A nanobody against a LytTr domain

The starting design is a nanobody that rests against its target with both its binding loops and its framework. The target is a LytTr DNA-binding domain-containing protein from Bacteroidota.

Target: MTHIRLPGYESPVLINSILWMEGEANYTRIHHVDGCVSLVTKPLNYFTSFAGLVRVHRSAIVNSVYVHRLAYTKGRWGWVYLVNGKVVAVSRTYLPLLISLFPHGPIEEAM

Starting nanobody: EVQLVESGGGLVQAGGSLRLSCVASGITLSGLILAWYRQPPGNERDWVATIVGSITMYADSVKGRFTVSRDNAKNTLYLQMNSLEPEDTATYYCWDNPRRIWGQGTLVTVSS

Backbone model:
Amino acid sequence: MTHIRLPGYESPVLINSILWMEGEANYTRIHHVDGCVSLVTKPLNYFTSFAGLVRVHRSAIVNSVYVHRLAYTKGRWGWVYLVNGKVVAVSRTYLPLLISLFPHGPIEEAM
Amino acid sequence: EVQLVESGGGLVQAGGSLRLSCVASGITLSGLILAWYRQPPGNERDWVATIVGSITMYADSVKGRFTVSRDNAKNTLYLQMNSLEPEDTATYYCWDNPRRIWGQGTLVTVSS
């Protein structure tokens, strides 16, 4: 699926125009690659069924195509680095999934 | 079977240019999400550039010097490298994001 229809928006949106998403209570803030922000009245879980959109935190989804680096600590918490310089926290629950997506990717132990 | 094969590496003097190619087989590149990485000798692989459809993004260290592009008719991803510096010396890899596969790499050596 290359497009997603956002509630409250007329035109479908290319999935890969989405950089990352932030959950806030009953709505989701969608950060686009071009810097625009869309607000949709759906919880973050609504978006977990779309290919390429990966849950990294209870309050965050990233588009995996824009992740260029994953770093984590011995305590099993981490960060994904997006191509625009944004860094998004990775909670312990989701870190094993992220590591499995980048089997030979850059991994760095952070303090 | 999907394979990525890099080529175009070699020895070049500082200030010079090279164009790297990554040819995909077993798949059509149209709509693919591809990136270039590089691994300097004795160091970890670093991100260089990403292309997603018409969107291109670059690491700060290469902005303005490197250009990523794609030729769908030739099933080929390119990296044009200009104003090369000795710090650009590395094995360069292309990466296919959806399938999580790497090419074999092509060595670029930039002499001072």

Numbering runs sequentially along each chain, without an antibody scheme. All structures are computed, and outcomes reflect predicted interface scores, not measured affinities.

The binder's Ile33 in CDR1 lies against target Val65, while in CDR2 Val52 meets target Asn16 and Tyr66, and Met57 meets target Val83. Framework Tyr37 hydrogen-bonds to the target's backbone at His68, and Trp47 covers target His68 and Val83. In CDR3, Arg100 leans on target Leu101 and hydrogen-bonds to its backbone. Each variant mutates the binder and is compared with the reference, the best design so far.

1. What follows from mutating arginine 100 to histidine in CDR3? Predicted affinity falls sharply. Arginine holds target Leu101 by packing and a hydrogen bond, but this variant cannot be placed with confidence, so there are no new contacts to explain the loss.

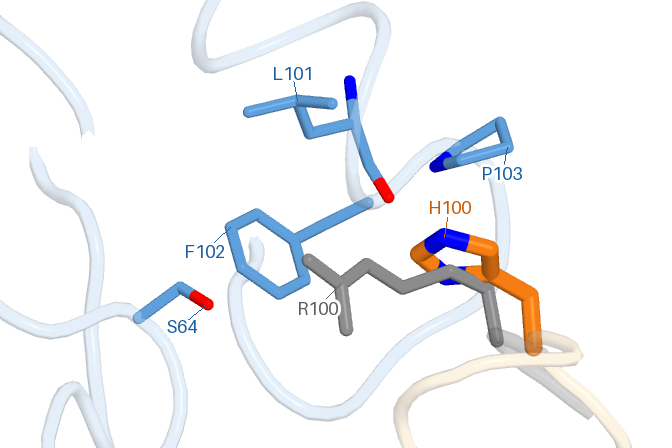
Arginine 100 to histidine near target Ser64, Leu101, Phe102 and Pro103, with the old side chain gray, the new one orange and target residues blue. The close-ups each come from a single predicted structure, whose polar contacts are dashed; only those that persist from model to model count as bonds in the text.

2. What about methionine 57 to phenylalanine in CDR2? The variant comes out far ahead in the prediction and becomes the reference. Methionine reaches only target Val83, whereas phenylalanine adds Val33 and Asn84. A broad, rigid ring probably covers this largely nonpolar patch better. Binder Ile33 also gains target Asn16 and Tyr66, though binder Tyr37 loses its hydrogen bond.

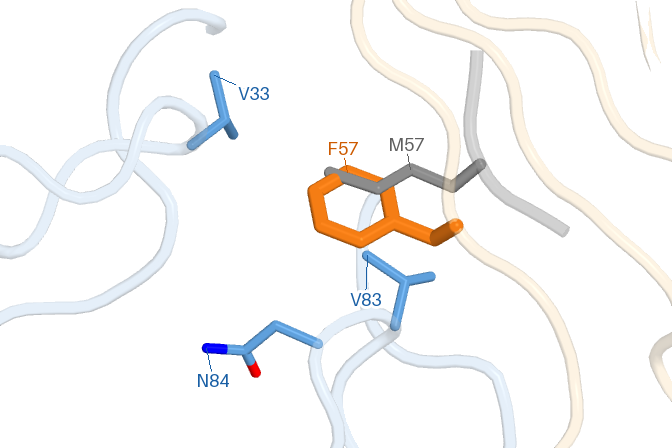
Methionine 57 to phenylalanine beside target Val33, Val83 and Asn84.

3. How does leucine 34 to asparagine in CDR1 fare together with arginine 100 to histidine? The pair is superior by the score, and both carry forward. Asn34 grazes target Val65, where leucine had no steady partner. His100 keeps the bond to target Leu101 and restores packing there. The binder shifts: Ile33 lets go, Tyr37 bonds to target His68 again and meets Pro103, and framework Glu44 reaches target Pro106. Histidine's effect seems to depend on its surroundings, though neither mutation can claim the gain alone.

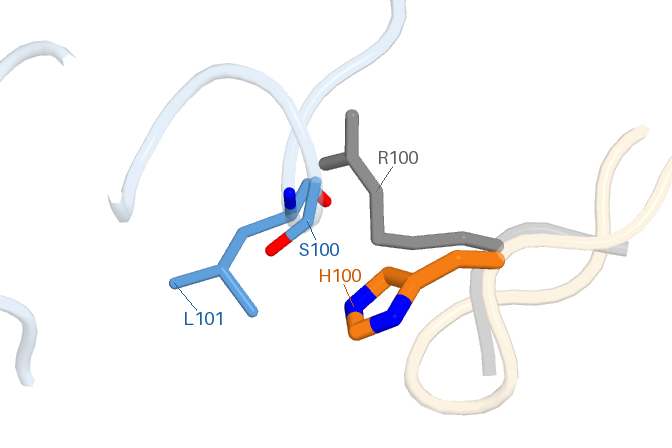
Arginine 100 to histidine near target Ser100 and Leu101, with the old binder laid onto the new pose.

4. Does threonine 28 to isoleucine in CDR1 matter? The prediction is essentially unchanged, and the reference stays. Neither residue steadily touches the target, so the added hydrophobic surface presumably has nothing to cover.

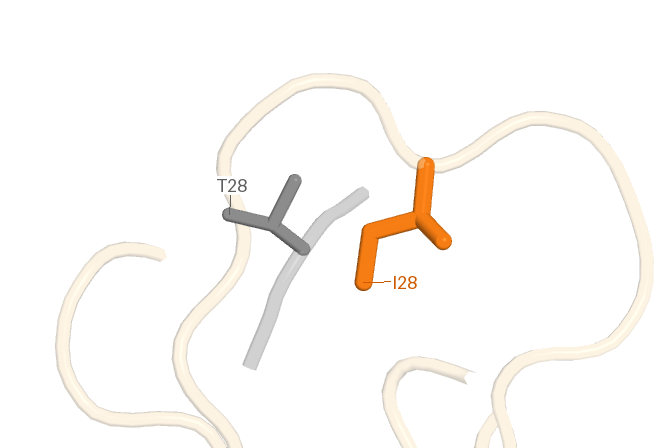
Threonine 28 to isoleucine, with the old binder overlaid on the new pose and no target residue close enough to draw.

5. And threonine 28 to isoleucine with glycine 31 to aspartate, also in CDR1? This variant is about level by the score and is not kept. Both positions remain out of steady contact, so even a new negative charge finds no partner on the target.

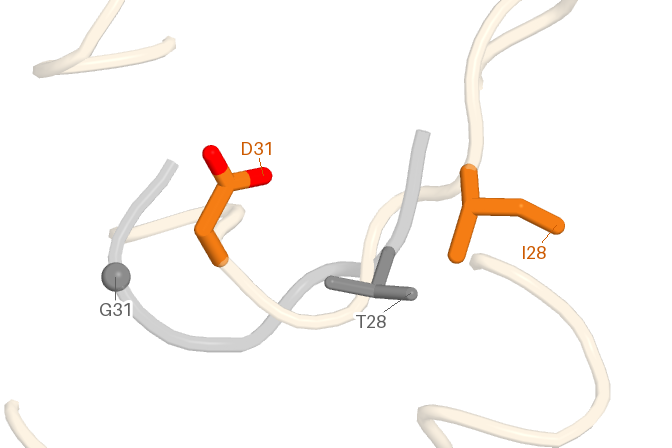
Threonine 28 to isoleucine and glycine 31 to aspartate, with the binders overlaid and no target residue near enough to show.

6. What does phenylalanine 57 to valine do? The variant is expected to be a much weaker binder. In the reference, the ring spans target Val33, Tyr66 and Val83. With valine, no reliable placement emerges, plausibly because its short, branched side chain cannot bridge them.

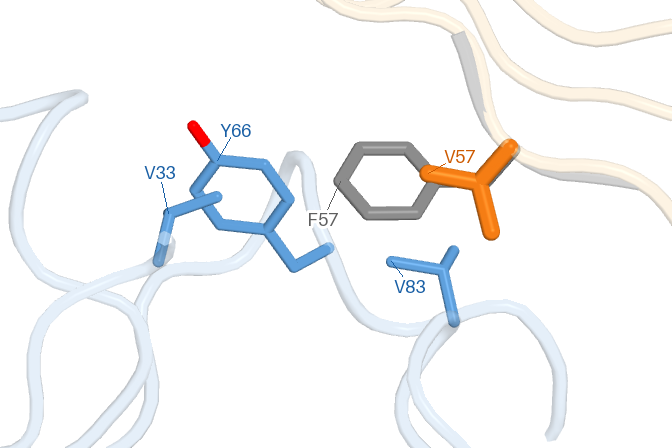
Phenylalanine 57 to valine by target Val33, Tyr66 and Val83, with the variant laid onto the earlier pose.

7. How does CDR1 respond to glycine 31 to aspartate with leucine 32 to glycine? The variant lands far behind in the prediction. Asp31 only brushes target Met1, and position 32 has no steady contact before or after. Yet the binder moves, Tyr37 losing target His68 and Pro103, and Glu44 losing target Pro106. Since aspartate is tolerated in variant 5, glycine may be loosening the loop, although it is not tested alone.

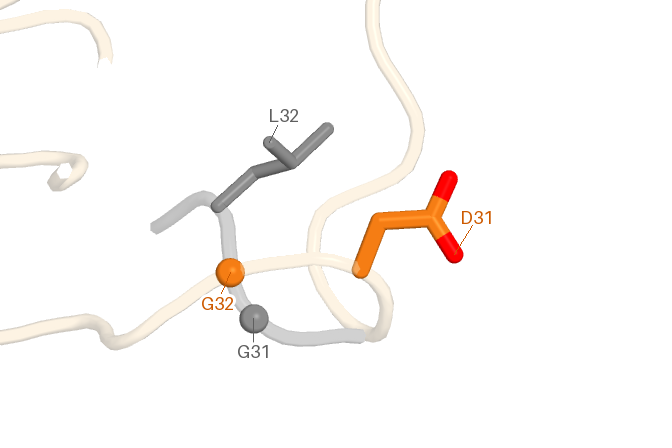
Glycine 31 to aspartate and leucine 32 to glycine, with the binders overlaid and no target residue within drawing range.

8. What happens with phenylalanine 57 to leucine plus histidine 100 to asparagine? Predicted affinity drops steeply. The original rings touch target Val33, Tyr66, Val83 and Leu101, while the variant has no dependable pose. Smaller side chains may leave both patches poorly covered, but their effects cannot be separated.

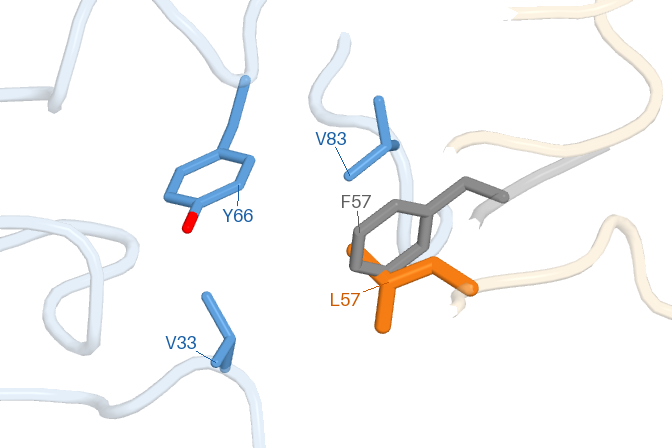
Phenylalanine 57 to leucine at target Val33, Tyr66 and Val83.

9. Where do valine 52 to isoleucine and phenylalanine 57 to tryptophan take CDR2? The result is far inferior by the score. Trp57 keeps the ring's partners and adds target Asn84, but Ile52 holds only target Tyr66, giving up Asn16 and Val65. The binder shifts, and its Trp95 in CDR3 leaves target Phe102. Together, the larger residues may crowd the site.

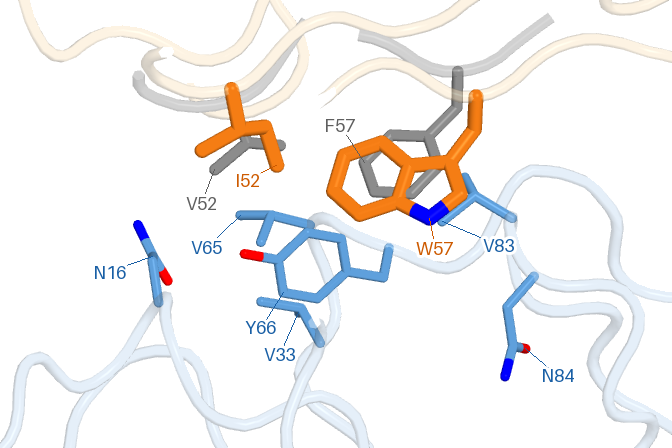
Valine 52 to isoleucine and phenylalanine 57 to tryptophan among target Asn16, Val33, Val65, Tyr66, Val83 and Asn84.

10. What is the effect of asparagine 97 to serine in CDR3? A much weaker binder is predicted. Both residues lie against target Val65, but the hydrogen bond moves from the target's backbone at Ser64 to that at Val65. The shorter serine may draw the binder out of position, as Tyr37 leaves target Pro103 and Glu44 leaves target Pro106.

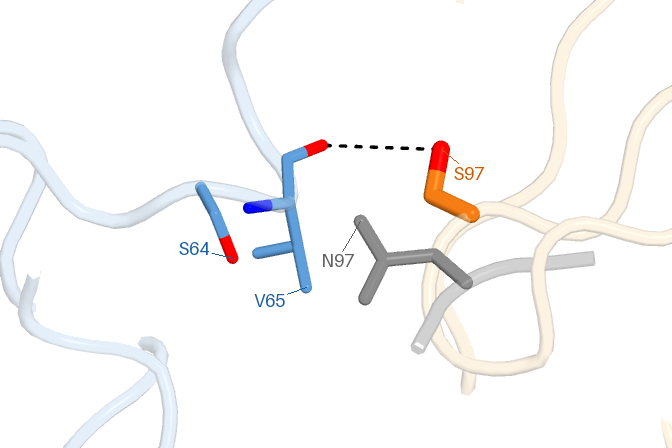
Asparagine 97 to serine beside target Ser64 and Val65.

11. How about isoleucine 55 to methionine in CDR2? Predicted affinity holds roughly steady, and isoleucine stays. The longer, flexible methionine keeps target Val33 and also reaches Tyr66, so an extra contact need not bring a gain.

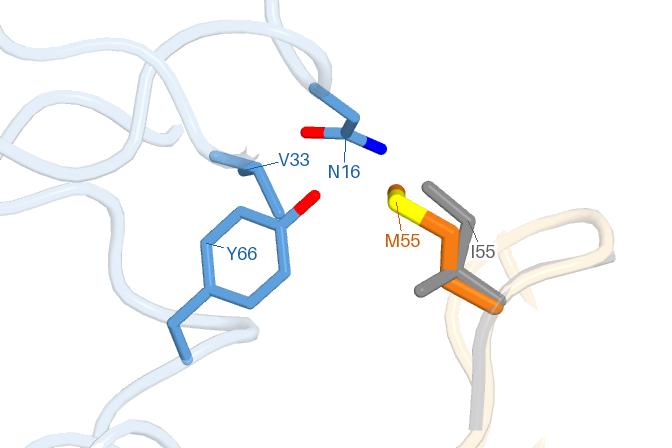
Isoleucine 55 to methionine near target Asn16, Val33 and Tyr66.

12. What does phenylalanine 57 to methionine do in this background? It comes out far behind in the prediction. Methionine touches target Val83 and Asn84 but releases Val33 and Tyr66. The pose changes, and binder Thr50 loses target Val83. This single mutation suggests that the patch needs the ring's shape as well as hydrophobicity.

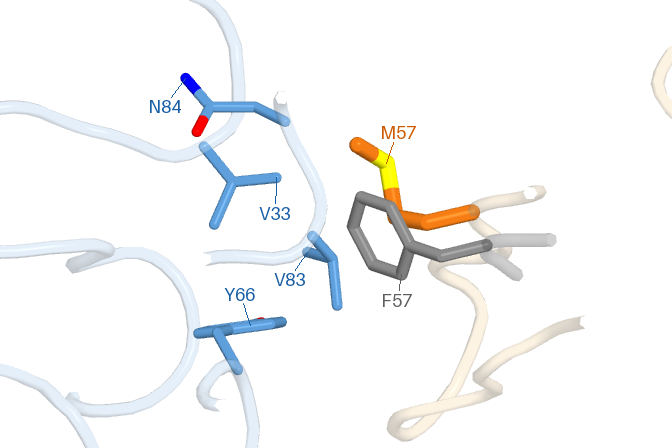
Phenylalanine 57 to methionine with target Val33, Tyr66, Val83 and Asn84.

13. What comes of combining threonine 28 to isoleucine, glycine 31 to aspartate and asparagine 97 to valine? The trio is greatly inferior by the score. The CDR1 pair still makes no steady contact. Val97 stays on target Val65 but cannot form asparagine's side-chain hydrogen bond, and the binder slips off target Pro103. Comparison with variant 5 implicates valine, at least in this combination.

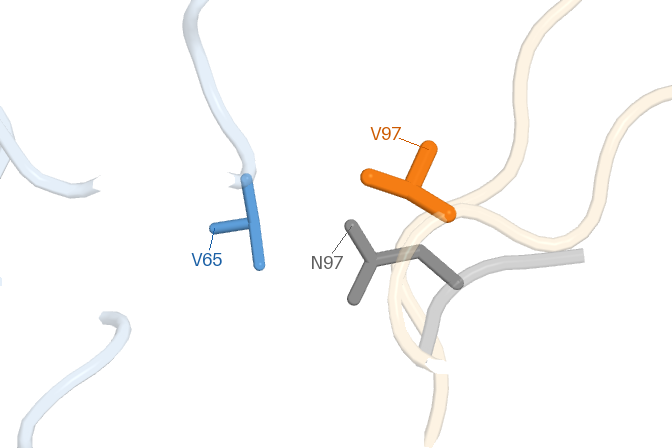
Asparagine 97 to valine at target Val65, with the old binder laid onto the new pose.

14. How do valine 52 to phenylalanine, tryptophan 95 to tyrosine and histidine 100 to leucine work together? Predicted affinity falls a long way. Phe52 keeps target Asn16 but loses Val65 and Tyr66. Tyr95 gives up target Phe102 and Pro103, Leu100 loses the bond to target Leu101, and both merely skim target His104 and Gly105. Several anchors change as the binder moves, so no single cause stands out.

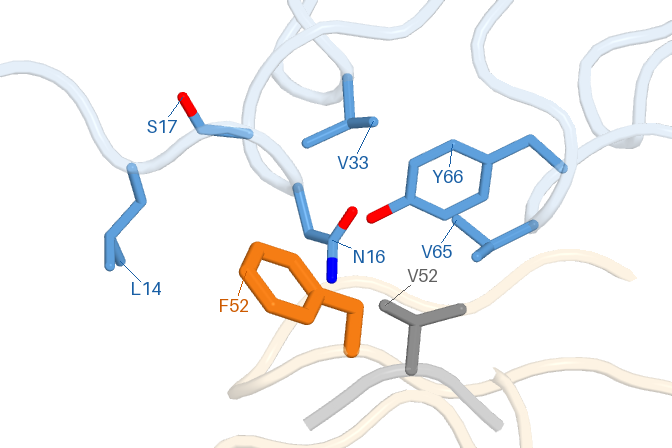
Valine 52 to phenylalanine near target Asn16, Val33, Val65 and Tyr66.

15. What if we make phenylalanine 57 to methionine and histidine 100 to arginine? The variant is expected to bind much more weakly. Both starting residues return, replacing the rings that meet target Val33, Tyr66, Val83 and Leu101, and no trustworthy pose results. Methionine alone is costly in variant 12, so arginine's share is unclear.

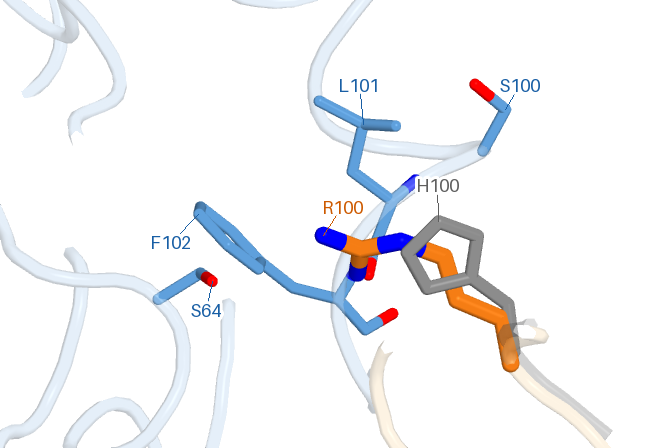
Histidine 100 to arginine near target Ser64, Ser100, Leu101 and Phe102, with the variant laid onto the earlier pose.

16. And valine 52 to phenylalanine with tryptophan 95 to isoleucine and histidine 100 to phenylalanine? The variant comes out behind in the prediction. Phe52 again keeps only target Asn16, and Ile95 has no steady partner. Phe100, lacking histidine's polar atoms, trades target Leu101 for Phe102, His104, Gly105 and Pro106. That new packing apparently does not repay what the shifted binder loses.

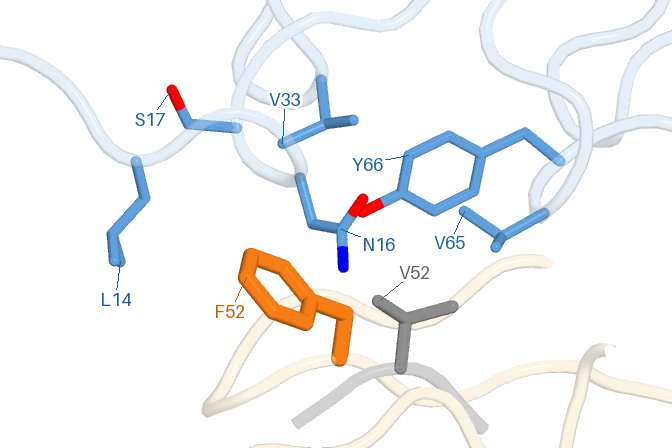
Valine 52 to phenylalanine alongside target Asn16, Val33, Val65 and Tyr66.

17. What results from glycine 53 to threonine in CDR2, with asparagine 97 to valine and proline 98 to lysine in CDR3? Predicted affinity rises, and all three are kept. Thr53 newly grazes target Met1, and position 98 remains without steady contact. Val97 exchanges a hydrogen bond for packing against target Ser64 and retains Val65, while binder Trp95 gains target Leu101. Replacing the rigid proline may let the loop accommodate valine, unlike in variant 13, but no variant isolates this.

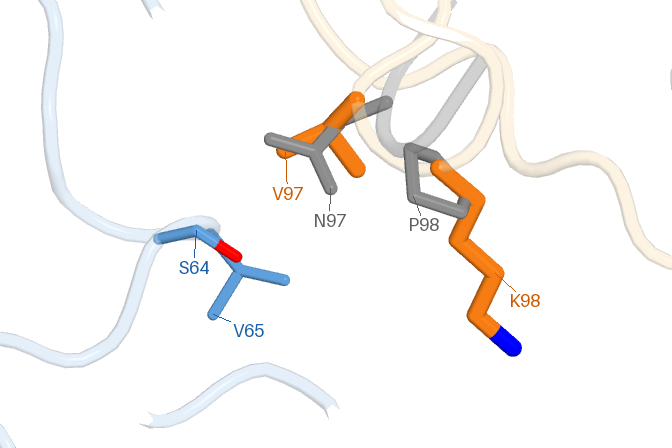
Asparagine 97 to valine and proline 98 to lysine near target Ser64 and Val65.

Variant 17 is the best overall, with a confidently modelled interface, and is expected to be a much stronger binder than the start. It carries Asn34, Thr53, Phe57, Val97, Lys98 and His100.

Final nanobody: EVQLVESGGGLVQAGGSLRLSCVASGITLSGLINAWYRQPPGNERDWVATIVTSITFYADSVKGRFTVSRDNAKNTLYLQMNSLEPEDTATYYCWDVKRHIWGQGTLVTVSS

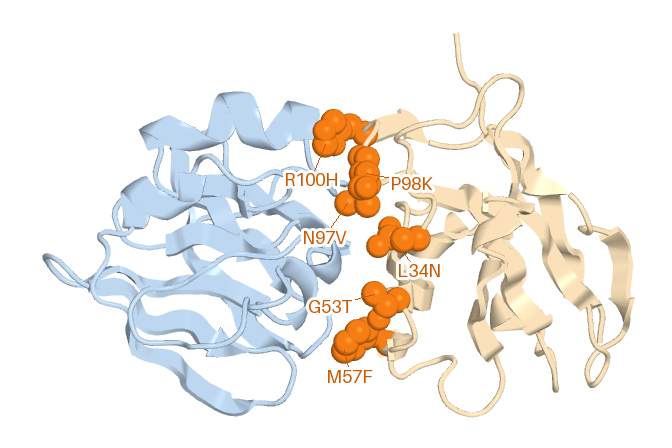
The final complex, with the target pale blue, the binder pale orange and side chains that differ from the start as orange spheres.

What does this target want? The predictions most clearly favor phenylalanine at binder position 57, across target Val33, Tyr66 and Val83, with a compact valine at 52 against the target's helical Asn16, Val65 and Tyr66. They favor a large aromatic, Trp95, on target Leu101, Phe102 and Pro103, although it is only replaced alongside other mutations.

In the final model, the binder's polar Asn34, Tyr37 and His100 hydrogen-bond to the target's backbone at Val65, His68 and Leu101, respectively. Binder Trp47 and Thr50 cover target Val83, and framework Trp102 meets target Pro103. Histidine at 100 and valine at 97 are favored only with suitable accompanying mutations, while the changes tried at 28 and 55 make little difference.

The predictions discourage nonaromatic residues at 57, serine at 97, and the tested combinations with glycine at 32 or more bulk at 52. They also disfavor shifts that pull binder Tyr37 off target Pro103 and binder Glu44 off target Pro106, losses that recur among the variants that fall behind.